The surface this binder covers is mostly helical, a stretch of aromatic and aliphatic side chains dotted with arginines and bordered by strands and loops. It belongs to a cAMP-binding domain from Bacteroidota, of the kind found in CRP and in the regulatory subunits of cAMP-dependent protein kinases.

Target sequence: MTQSITMPHINDPEADLLEILGFIIPLPTPMQNRVKEESLIETFERKKILLSPGEIARRIYFIRSGFMRAYFIDEDGKECTTWFRGKGDLMISVTSFFTQQPAQEYIEVLQDSKVQSLTWLELNAYYADFKEANLIGRILIQKYYILSAESAILLRTQRPEHRYDMLLQNHPEIEQQTTQQNIASYLGISRETLSRIRRKKAKMCHQTQNR

The starting design is a three-helix minibinder of 77 residues: MEEDAREFLKLLKSFAEIVTEPGDYESKSQAEKAKRDLESFFALTSWFIEQNPEILEEAEEVYKEAIKKIRKKIKKK

The two are predicted to dock like this:
């Protein structure tokens, strides 16, 4: 059971960072104003690479709209997709951003995206200046832990069919937002195996709809 | 402050158990994903723990031991 950080405005075309954070706890007006003044709103086109190995992740991103992934290249030269992130999600290279060391992964824009971002220095200043930022950080880490733990358990204990079902639950529109190659890479299976799983699922769904 | 750092250490320990205690990894790529997830979580929790050097040292030990365990699970055929 995991859902995007996006909350009660699921039908809005864009997620709003302050609204989502305010859902977690009430934010003092000075904090809200500072986020509005300091954060940067940008757009990125599909296929743009936001981060490559060797670069330092200087900004933490909130996805107001769009879809992105992180991936690395394994020793056999194959892409391994680690995460998908969409509307309402944070998107960063966690190791690179929080350590300010070179990244070991790519971040790729999969659909035209609008983001809101802060620098590492701005984030640290919020933690120094607002106790609410520290509480939010603690809550988000716990949510990140739950999501990561569930993913790690599924990867090691569940068949690819179940992992695919969970992916669809978390990202219901994913098949319109990225390629089958990227999905297969995320699931740790071949494109052929994914095709077989998809055909099997489509047959079951057709039988259910006819009832 | 120290209570917050202890809470983050508990979360790191719990995550380390999750990525090391269930069975073996089916492939090097799955183990590599697990290592990257652990590294990410360690980096994130260390950022919050940094002002508590005794707790950070304990977190580093947890991280190093978990990496060793994951490596052992990769070496199986």
């Amino acid at each position: 059971m995991t859902q995007s950080i996006t909350m009660p405005h699921i039908n809005d075309p864009e997620a709003d960072l302050l609204e989502i954070l305010g859902f977690i706890i009430p934010l003092p007006t000075p904090m809200q104003n500072r986020v509005k003044e300091e954060s940067l709103i940008e757009t990125f086109e599909r296929k743009k690479i936001l981060l490559s190995p060797g670069e330092i992740a200087r900004r933490i991103y909130f996805i107001r709209s769009g879809f992105m992934r992180a991936y690395f290249i394994d020793e056999d030269g194959k892409e391994c997709t680690t995460w998908f992130r969409g509307k309402g999600d944070l998107m960063i290279s966690v190791t690179s951003f929080f350590t300010q060391q070179p990244a070991q992964e790519y971040i790729e824009v999969l659909q035209d995206s609008k983001v809101q971002s802060l620098t590492w220095l701005e984030l640290n200043a919020y933690y120094a200046d607002f106790k609410e930022a520290n509480l939010i950080g603690r809550i988000l880490i716990q949510k990140y832990y739950i999501l990561s733990a569930e993913s790690a358990i599924l990867l090691r204990t569940q068949r690819p069919e179940h992992r695919y079902d969970m992916l669809l639950q978390n990202h219901p529109e994913i098949e319109q937002q990225t390629t089958q190659q990227n999905i297969a890479s995320y699931l740790g299976i071949s494109r052929e195996t994914l095709s077989r799983i998809r055909r099997k699922k489509a047959k079951m769904c057709h039988q259910t709809q006819n009832r | 402050m120290e209570e917050d750092a202890r809470e983050f250490l508990k979360l790191l320990k719990s995550f380390a158990e999750i990525v090391t205690e269930p069975g073996d990894y089916e492939s090097k790529s799955q183990a590599e994903k697990a290592k990257r997830d652990l590294e990410s979580f360690f980096a994130l929790t260390s950022w919050f723990i940094e002002q508590n050097p005794e707790i950070l040292e304990e977190a580093e030990e947890v991280y190093k031991e978990a990496i060793k365990k994951i490596r052992k699970k990769i070496k199986k055929k």

Every structure described here, and every gain, loss or lack of change, is a computed estimate rather than a measurement. Each mutant is made from the current lead, the best binder so far, which at first is the starting design.

What happens with F8Q/F48D, which makes two phenylalanines polar? F8, in the binder's first helix, lies against the target's R138 and I141, while F48, in the second, covers the target's Y127, G137 and I141. The mutant comes out far behind in the prediction, and it cannot be placed reliably on the target. Removing both rings around I141 probably dismantles a hydrophobic patch, though the share of each mutation is unknown.

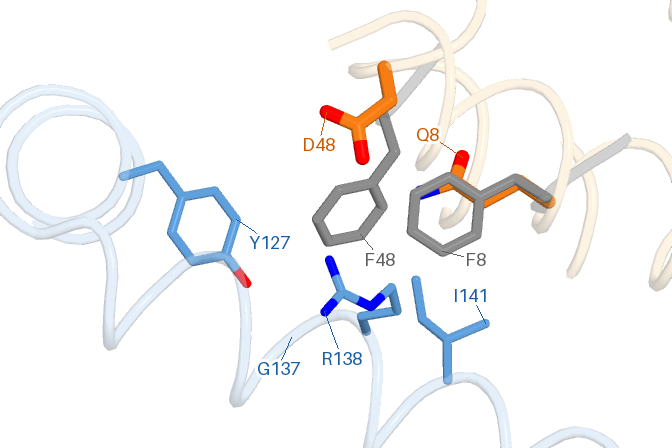
F8Q/F48D laid onto the earlier design's pose, with old side chains gray, new ones orange and the target's Y127, G137, R138 and I141 blue. In every panel, a dashed line is a polar contact in that particular model; only those that persist from model to model count as bonds in the text.

What about F48Y alone, which adds a hydroxyl to the ring over the target's Y127, G137 and I141? Predicted binding is essentially unchanged, and the starting design stays. The tyrosine still rests on Y127 and I141, suggesting that either aromatic ring can do this job.

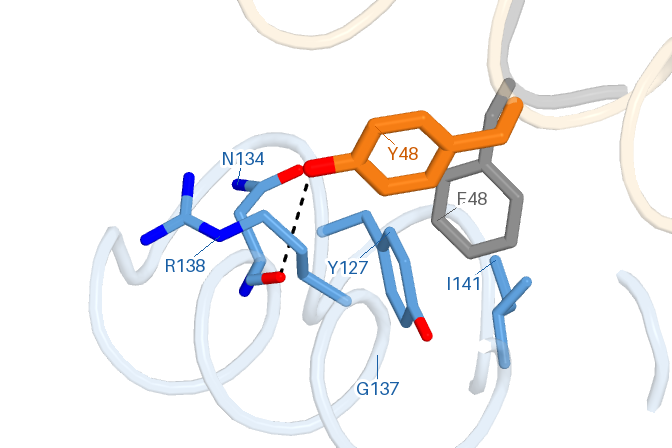
F48Y beside the target's Y127, N134, G137, R138 and I141.

How does the first helix respond to F15I/I18E? The binder's F15 touches the target's Y145, S148 and A149. Its I18 touches the target's Y145, A149 and I153, and hydrogen bonds through its backbone to R156. The pair is predicted to impair binding severely, leaving no dependable bound arrangement. A glutamate would be costly to bury on this largely nonpolar surface, and a branched isoleucine may fit position 15 poorly, but the two effects cannot be separated.

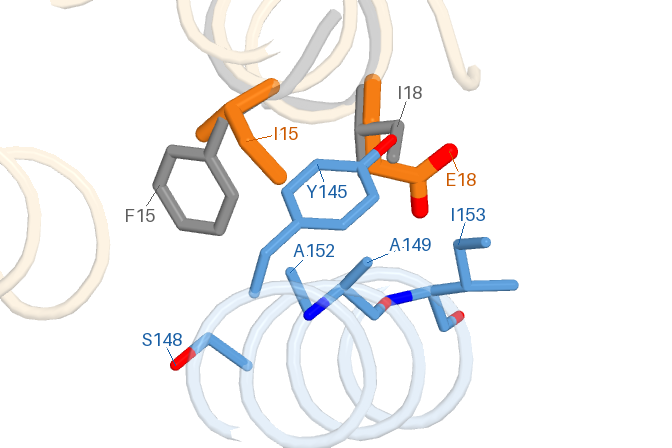
F15I/I18E laid onto the earlier design's pose, with the target's Y145, S148, A149, A152 and I153.

Where does E39L/F41V land? In the binder's second helix, E39 leans on the target's T95, and F41 sits among the target's I141, Y144 and Y145. This mutant comes out behind in the prediction. L39 keeps the T95 contact, but V41 only grazes the target's Y144 and S148, and the binder's S14 loses its hold on Y145. The likelier culprit is valine, too short to fill the space left by the ring, although it is not tested alone.

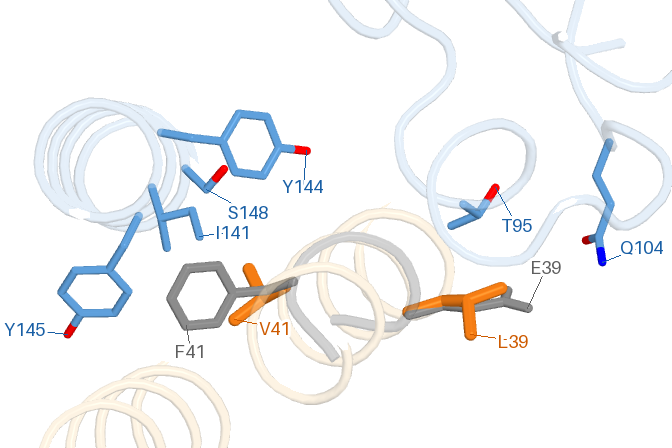
E39L/F41V with the target's T95, Q104, I141, Y144, Y145 and S148.

Does charge matter at the binder's E32, which lies on the target's F72? E32Q removes it and comes out level in the prediction, so it is not kept. Glutamine stays on F72 and adds a hydrogen bond to the target's E75, while contacts elsewhere come and go. A bond in a position probably open to water may be worth little.

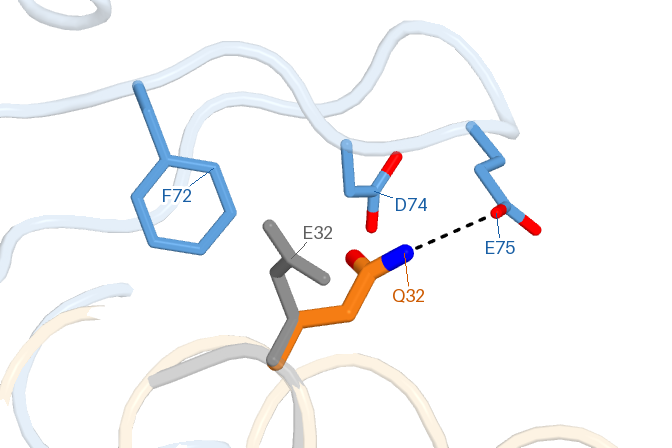
E32Q near the target's F72, D74 and E75.

What follows from E7S/F8E? The binder's E7 forms a salt bridge with the target's R138 and a hydrogen bond with Q142, and its neighbour F8 covers R138 and I141. The prediction puts this mutant far behind. S7 makes no lasting contact, E8 retains only I141, and several distant contacts with the target's R156 disappear. Both mutants that make position 8 polar fare badly, which points to a need for a hydrophobic side chain there, though each carries a second mutation.

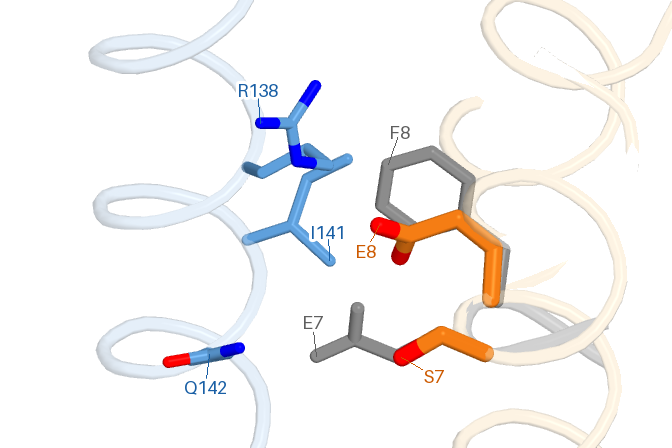
E7S/F8E with the target's R138, I141 and Q142.

What does F15L do, trading the ring against the target's Y145, S148 and A149 for a smaller aliphatic group? It is predicted to improve binding, and the mutant becomes the current lead. Leucine touches the same residues. Elsewhere the binder's S40 gains contact with the target's Y144, while its E7 and Y25 lose hydrogen bonds. These contacts do not clearly explain the gain, though leucine suits a helix and may settle more easily against small residues such as S148 and A149.

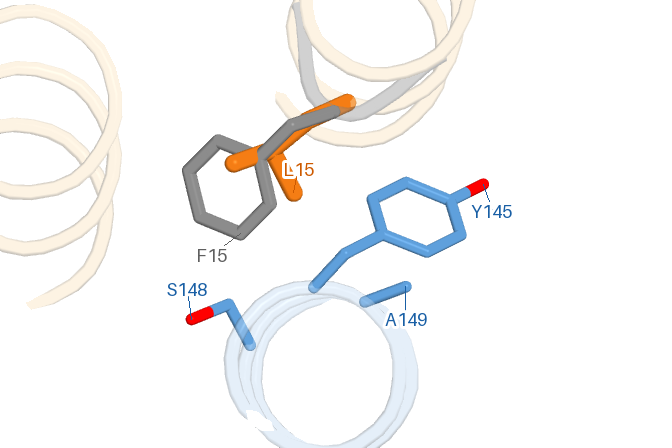
F15L against the target's Y145, S148 and A149.

How does K33Q fare? In the current lead, K33 lies along the target's T82 and hydrogen bonds to the target backbone at T81, S185 and Y186. The mutation is predicted to impair binding and is dropped. Glutamine touches the target's L155 instead and gives up those contacts, presumably because a shorter, neutral side chain cannot replace the lysine's amino group among backbone carbonyls.

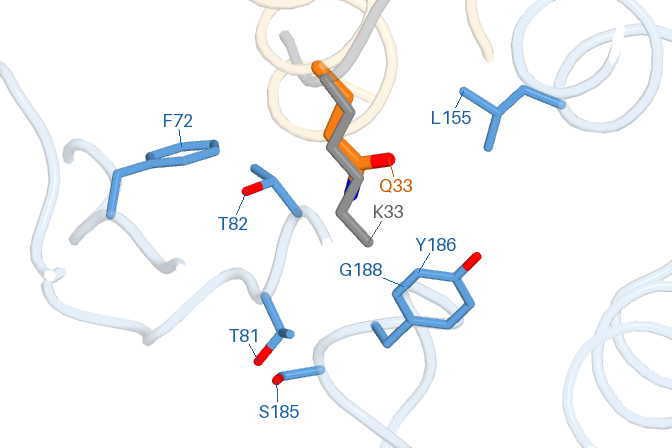
K33Q amid the target's F72, T81, T82, L155, S185, Y186 and G188.

And K33H/S40G, which replaces that same lysine and also removes a serine resting on the target's V94 and Y144? This pair comes out ahead in the prediction and joins F15L in the current lead. H33 touches the target's T82 and L155 and hydrogen bonds to the T82 backbone. G40 only skims the target's V94, T95 and Y144, and the binder's E7 regains its bond to the target's Q142. Unlike glutamine, histidine reaches L155 without letting go of T82, which may be the advantage. Glycine could also let the helix sit closer, so neither mutation can claim the credit.

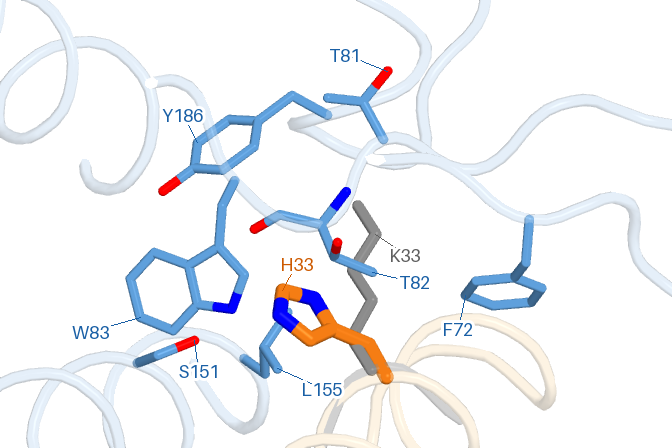
K33H amid the target's F72, T81, T82, W83, S151, L155 and Y186.

What comes of V19L, which lengthens a side chain that only brushes the target's A152 and R156? The mutant falls behind the current lead in the prediction. L19 does settle on A152, with a backbone hydrogen bond to R156. However, the binder's I18 loses its own bond to R156, and its E7 and L11 let go of the target's Q142. Extra bulk at the end of the first helix may shift the helix as a whole, so that a local gain is paid for elsewhere.

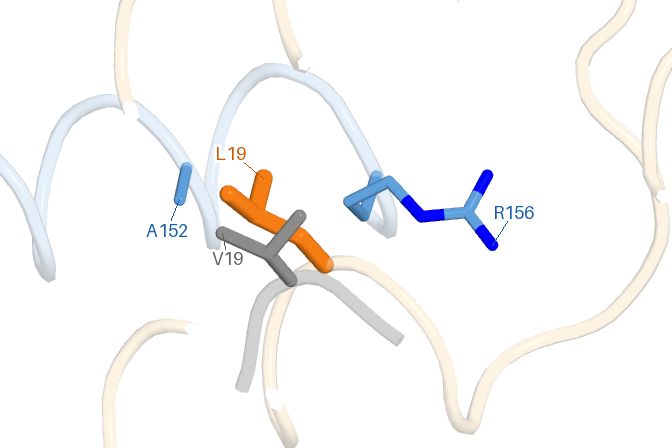
V19L beside the target's A152 and R156.

What if two charged residues turn hydrophobic, as in R36M/D37L? The binder's R36 lies on the target's F72 and bonds to the backbone of Q104, while its D37 touches and hydrogen bonds to the target's W83. The change is predicted to improve binding, and both mutations are carried forward. M36 contacts the target's F72 and E105, and L37 spreads across the target's W83, S148, S151 and A152. Leucine plausibly fills a recess where aspartate pays heavily for shedding water, although methionine may contribute too.

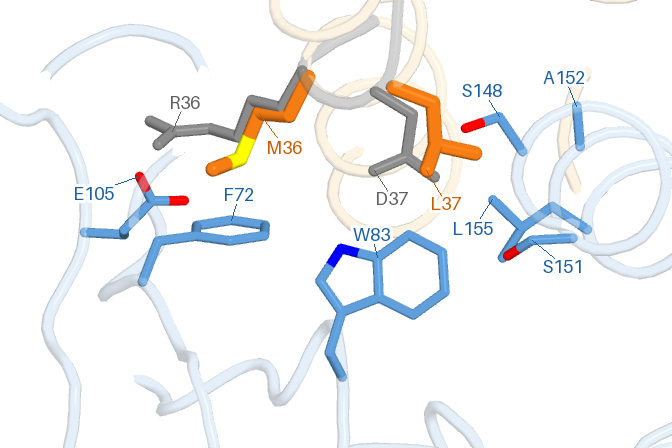
R36M/D37L with the target's F72, W83, E105, S148, S151, A152 and L155.

How does Q30I/F42Y compare? The binder's Q30 rests on the target's L155, and its F42 has no persistent contact with the target. Binding is predicted to stay about the same, and the current lead stands. I30 also rests on L155, and Y42 remains out of steady contact, so the new side chains seem to offer the target little that is new.

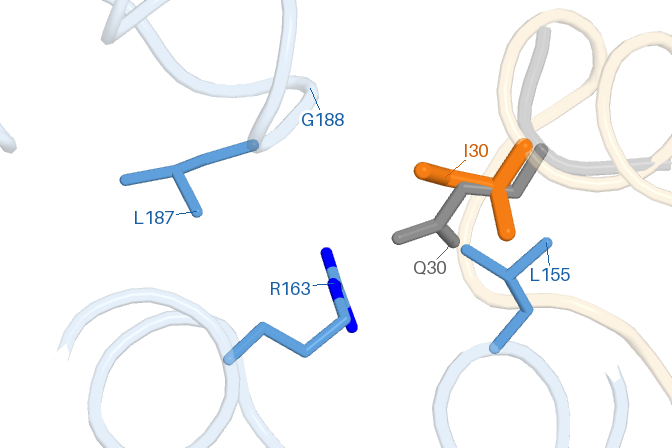
Q30I near the target's L155, R163, L187 and G188.

What does F48Y/I74A do in this background? The binder's F48 now touches the target's Y127, G137, R138 and I141, whereas I74, in the binder's third helix, has no regular partner on the target. The mutant comes out neither ahead nor behind in the prediction and is set aside. Y48 keeps all but G137 and hydrogen bonds to the backbone of the target's N134, while A74 stays clear of the interface. As before, the ring appears to matter more than its hydroxyl.

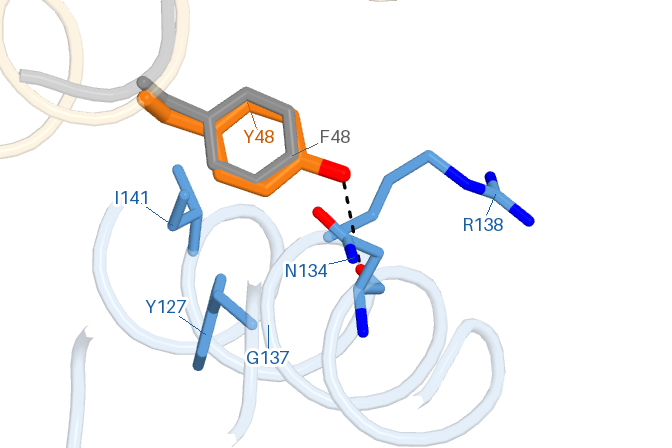
F48Y with the target's Y127, N134, G137, R138 and I141.

What is the effect of D4F/V19H, at opposite ends of the first helix? D4 lies against the target's R138 in a salt bridge, and V19 bonds through its backbone to the target's R156. Together the mutations are predicted to impair binding. F4 touches the target's N134, L135 and R138 but cannot form the salt bridge. H19 reaches the target's A152, yet neither it nor the binder's E21 keeps a backbone bond to R156, and the binder's E26 loses a salt bridge to the target's R163. Lost charge pairing may be responsible, or crowding at position 19, as suspected with leucine.

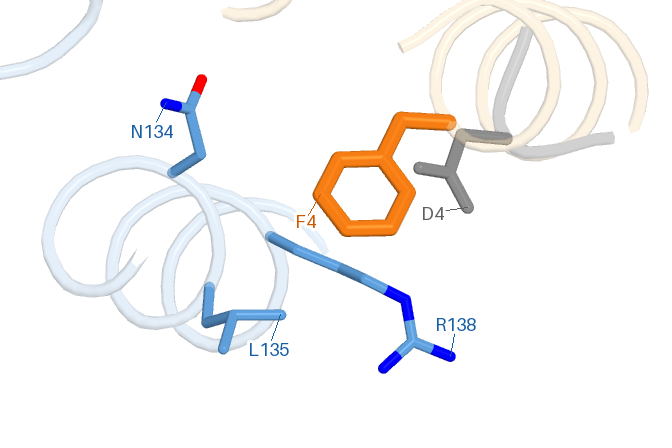
D4F beside the target's N134, L135 and R138.

How does the second helix take G40L/L44M? The binder's G40 is only lightly in touch with the target's V94, T95 and Y144, and its L44 nestles among the target's F98, I141 and Y144. In the prediction this mutant comes out far behind, with no trustworthy placement on the target. Position 40 accommodates serine and glycine, so leucine may simply be too large and wedge the surfaces apart. A cost from methionine cannot be excluded.

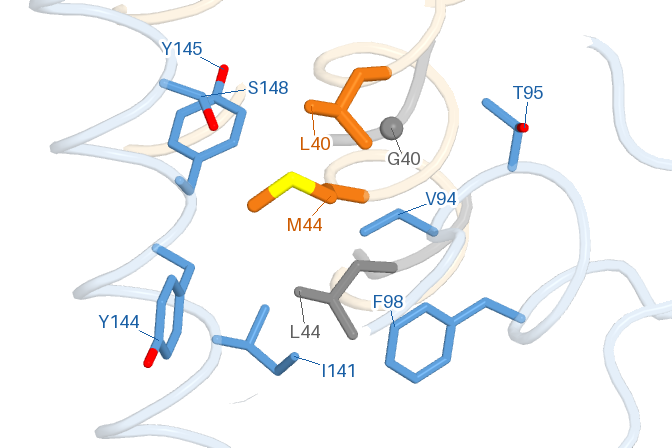
G40L/L44M laid onto the earlier design's pose, with the target's V94, T95, F98, I141, Y144, Y145 and S148.

What about D24E, which extends an acidic loop residue at the fringe of the target's R156? Predicted binding holds steady, and the mutation is not adopted. Glutamate is just as marginal a neighbour of R156, so the added length apparently brings no useful charge pairing.

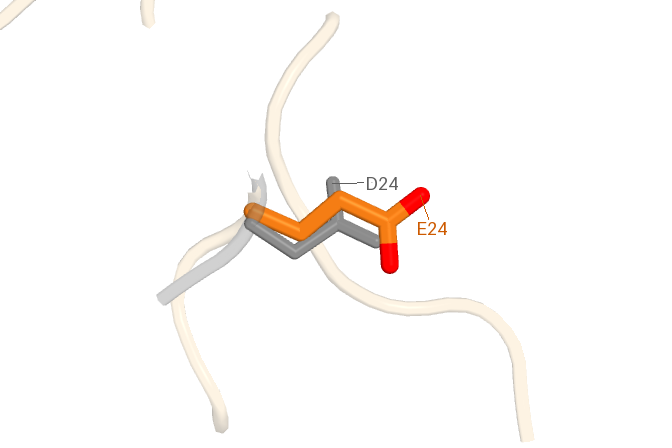
D24E, with no target residue near enough to be drawn.

Where does Q30T leave things, putting a short, branched polar residue in place of the glutamine on the target's L155? It comes out about even with the current lead in the prediction and is not kept. Threonine maintains the L155 contact, as isoleucine does, which suggests that this position tolerates varied chemistry.

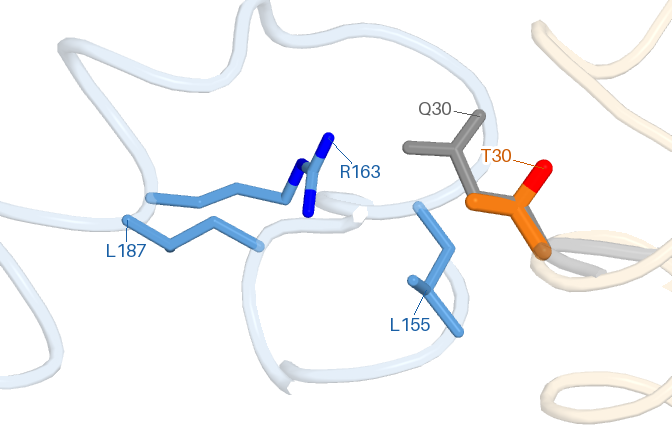
Q30T near the target's L155, R163 and L187.

The best design overall carries F15L/K33H/R36M/D37L/S40G and comes out far ahead of the start in the prediction, with a confidently modelled interface.

Final sequence: MEEDAREFLKLLKSLAEIVTEPGDYESKSQAEHAKMLLEGFFALTSWFIEQNPEILEEAEEVYKEAIKKIRKKIKKK

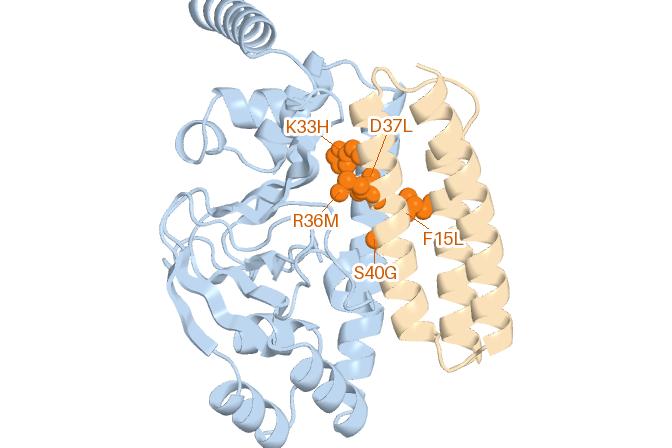
The whole final complex, with the target pale blue, the binder pale orange and the side chains that differ from the start as orange spheres.

What, then, does this target want from a binder? The predictions favor a continuous hydrophobic face along the target helix that runs from G137 to R156. The binder's first helix supplies F8, L11, L15 and I18, with leucine preferred to phenylalanine at 15. Its second supplies L37, F41, L44 and an aromatic ring at 48, where phenylalanine and tyrosine serve equally. The binder's W47, never varied, extends this face onto the target's F98 and Y127. Toward the target's strands, the favored binder combinations are histidine at 33 with glycine at 40, and methionine at 36 with leucine at 37.

Around that core, the predictions favor keeping the polar partners: the binder's D4 and E7 facing the target's R138 and Q142, and the backbone of the loop after the first helix cradling the target's R156. Binder positions 24, 30 and 32 accept the substitutions tried. The changes to avoid, mostly inferred from paired mutations, are polar or charged residues at binder positions 8 and 18, aspartate at 48, a small side chain at 41, glutamine at 33, and added bulk at 19 or 40.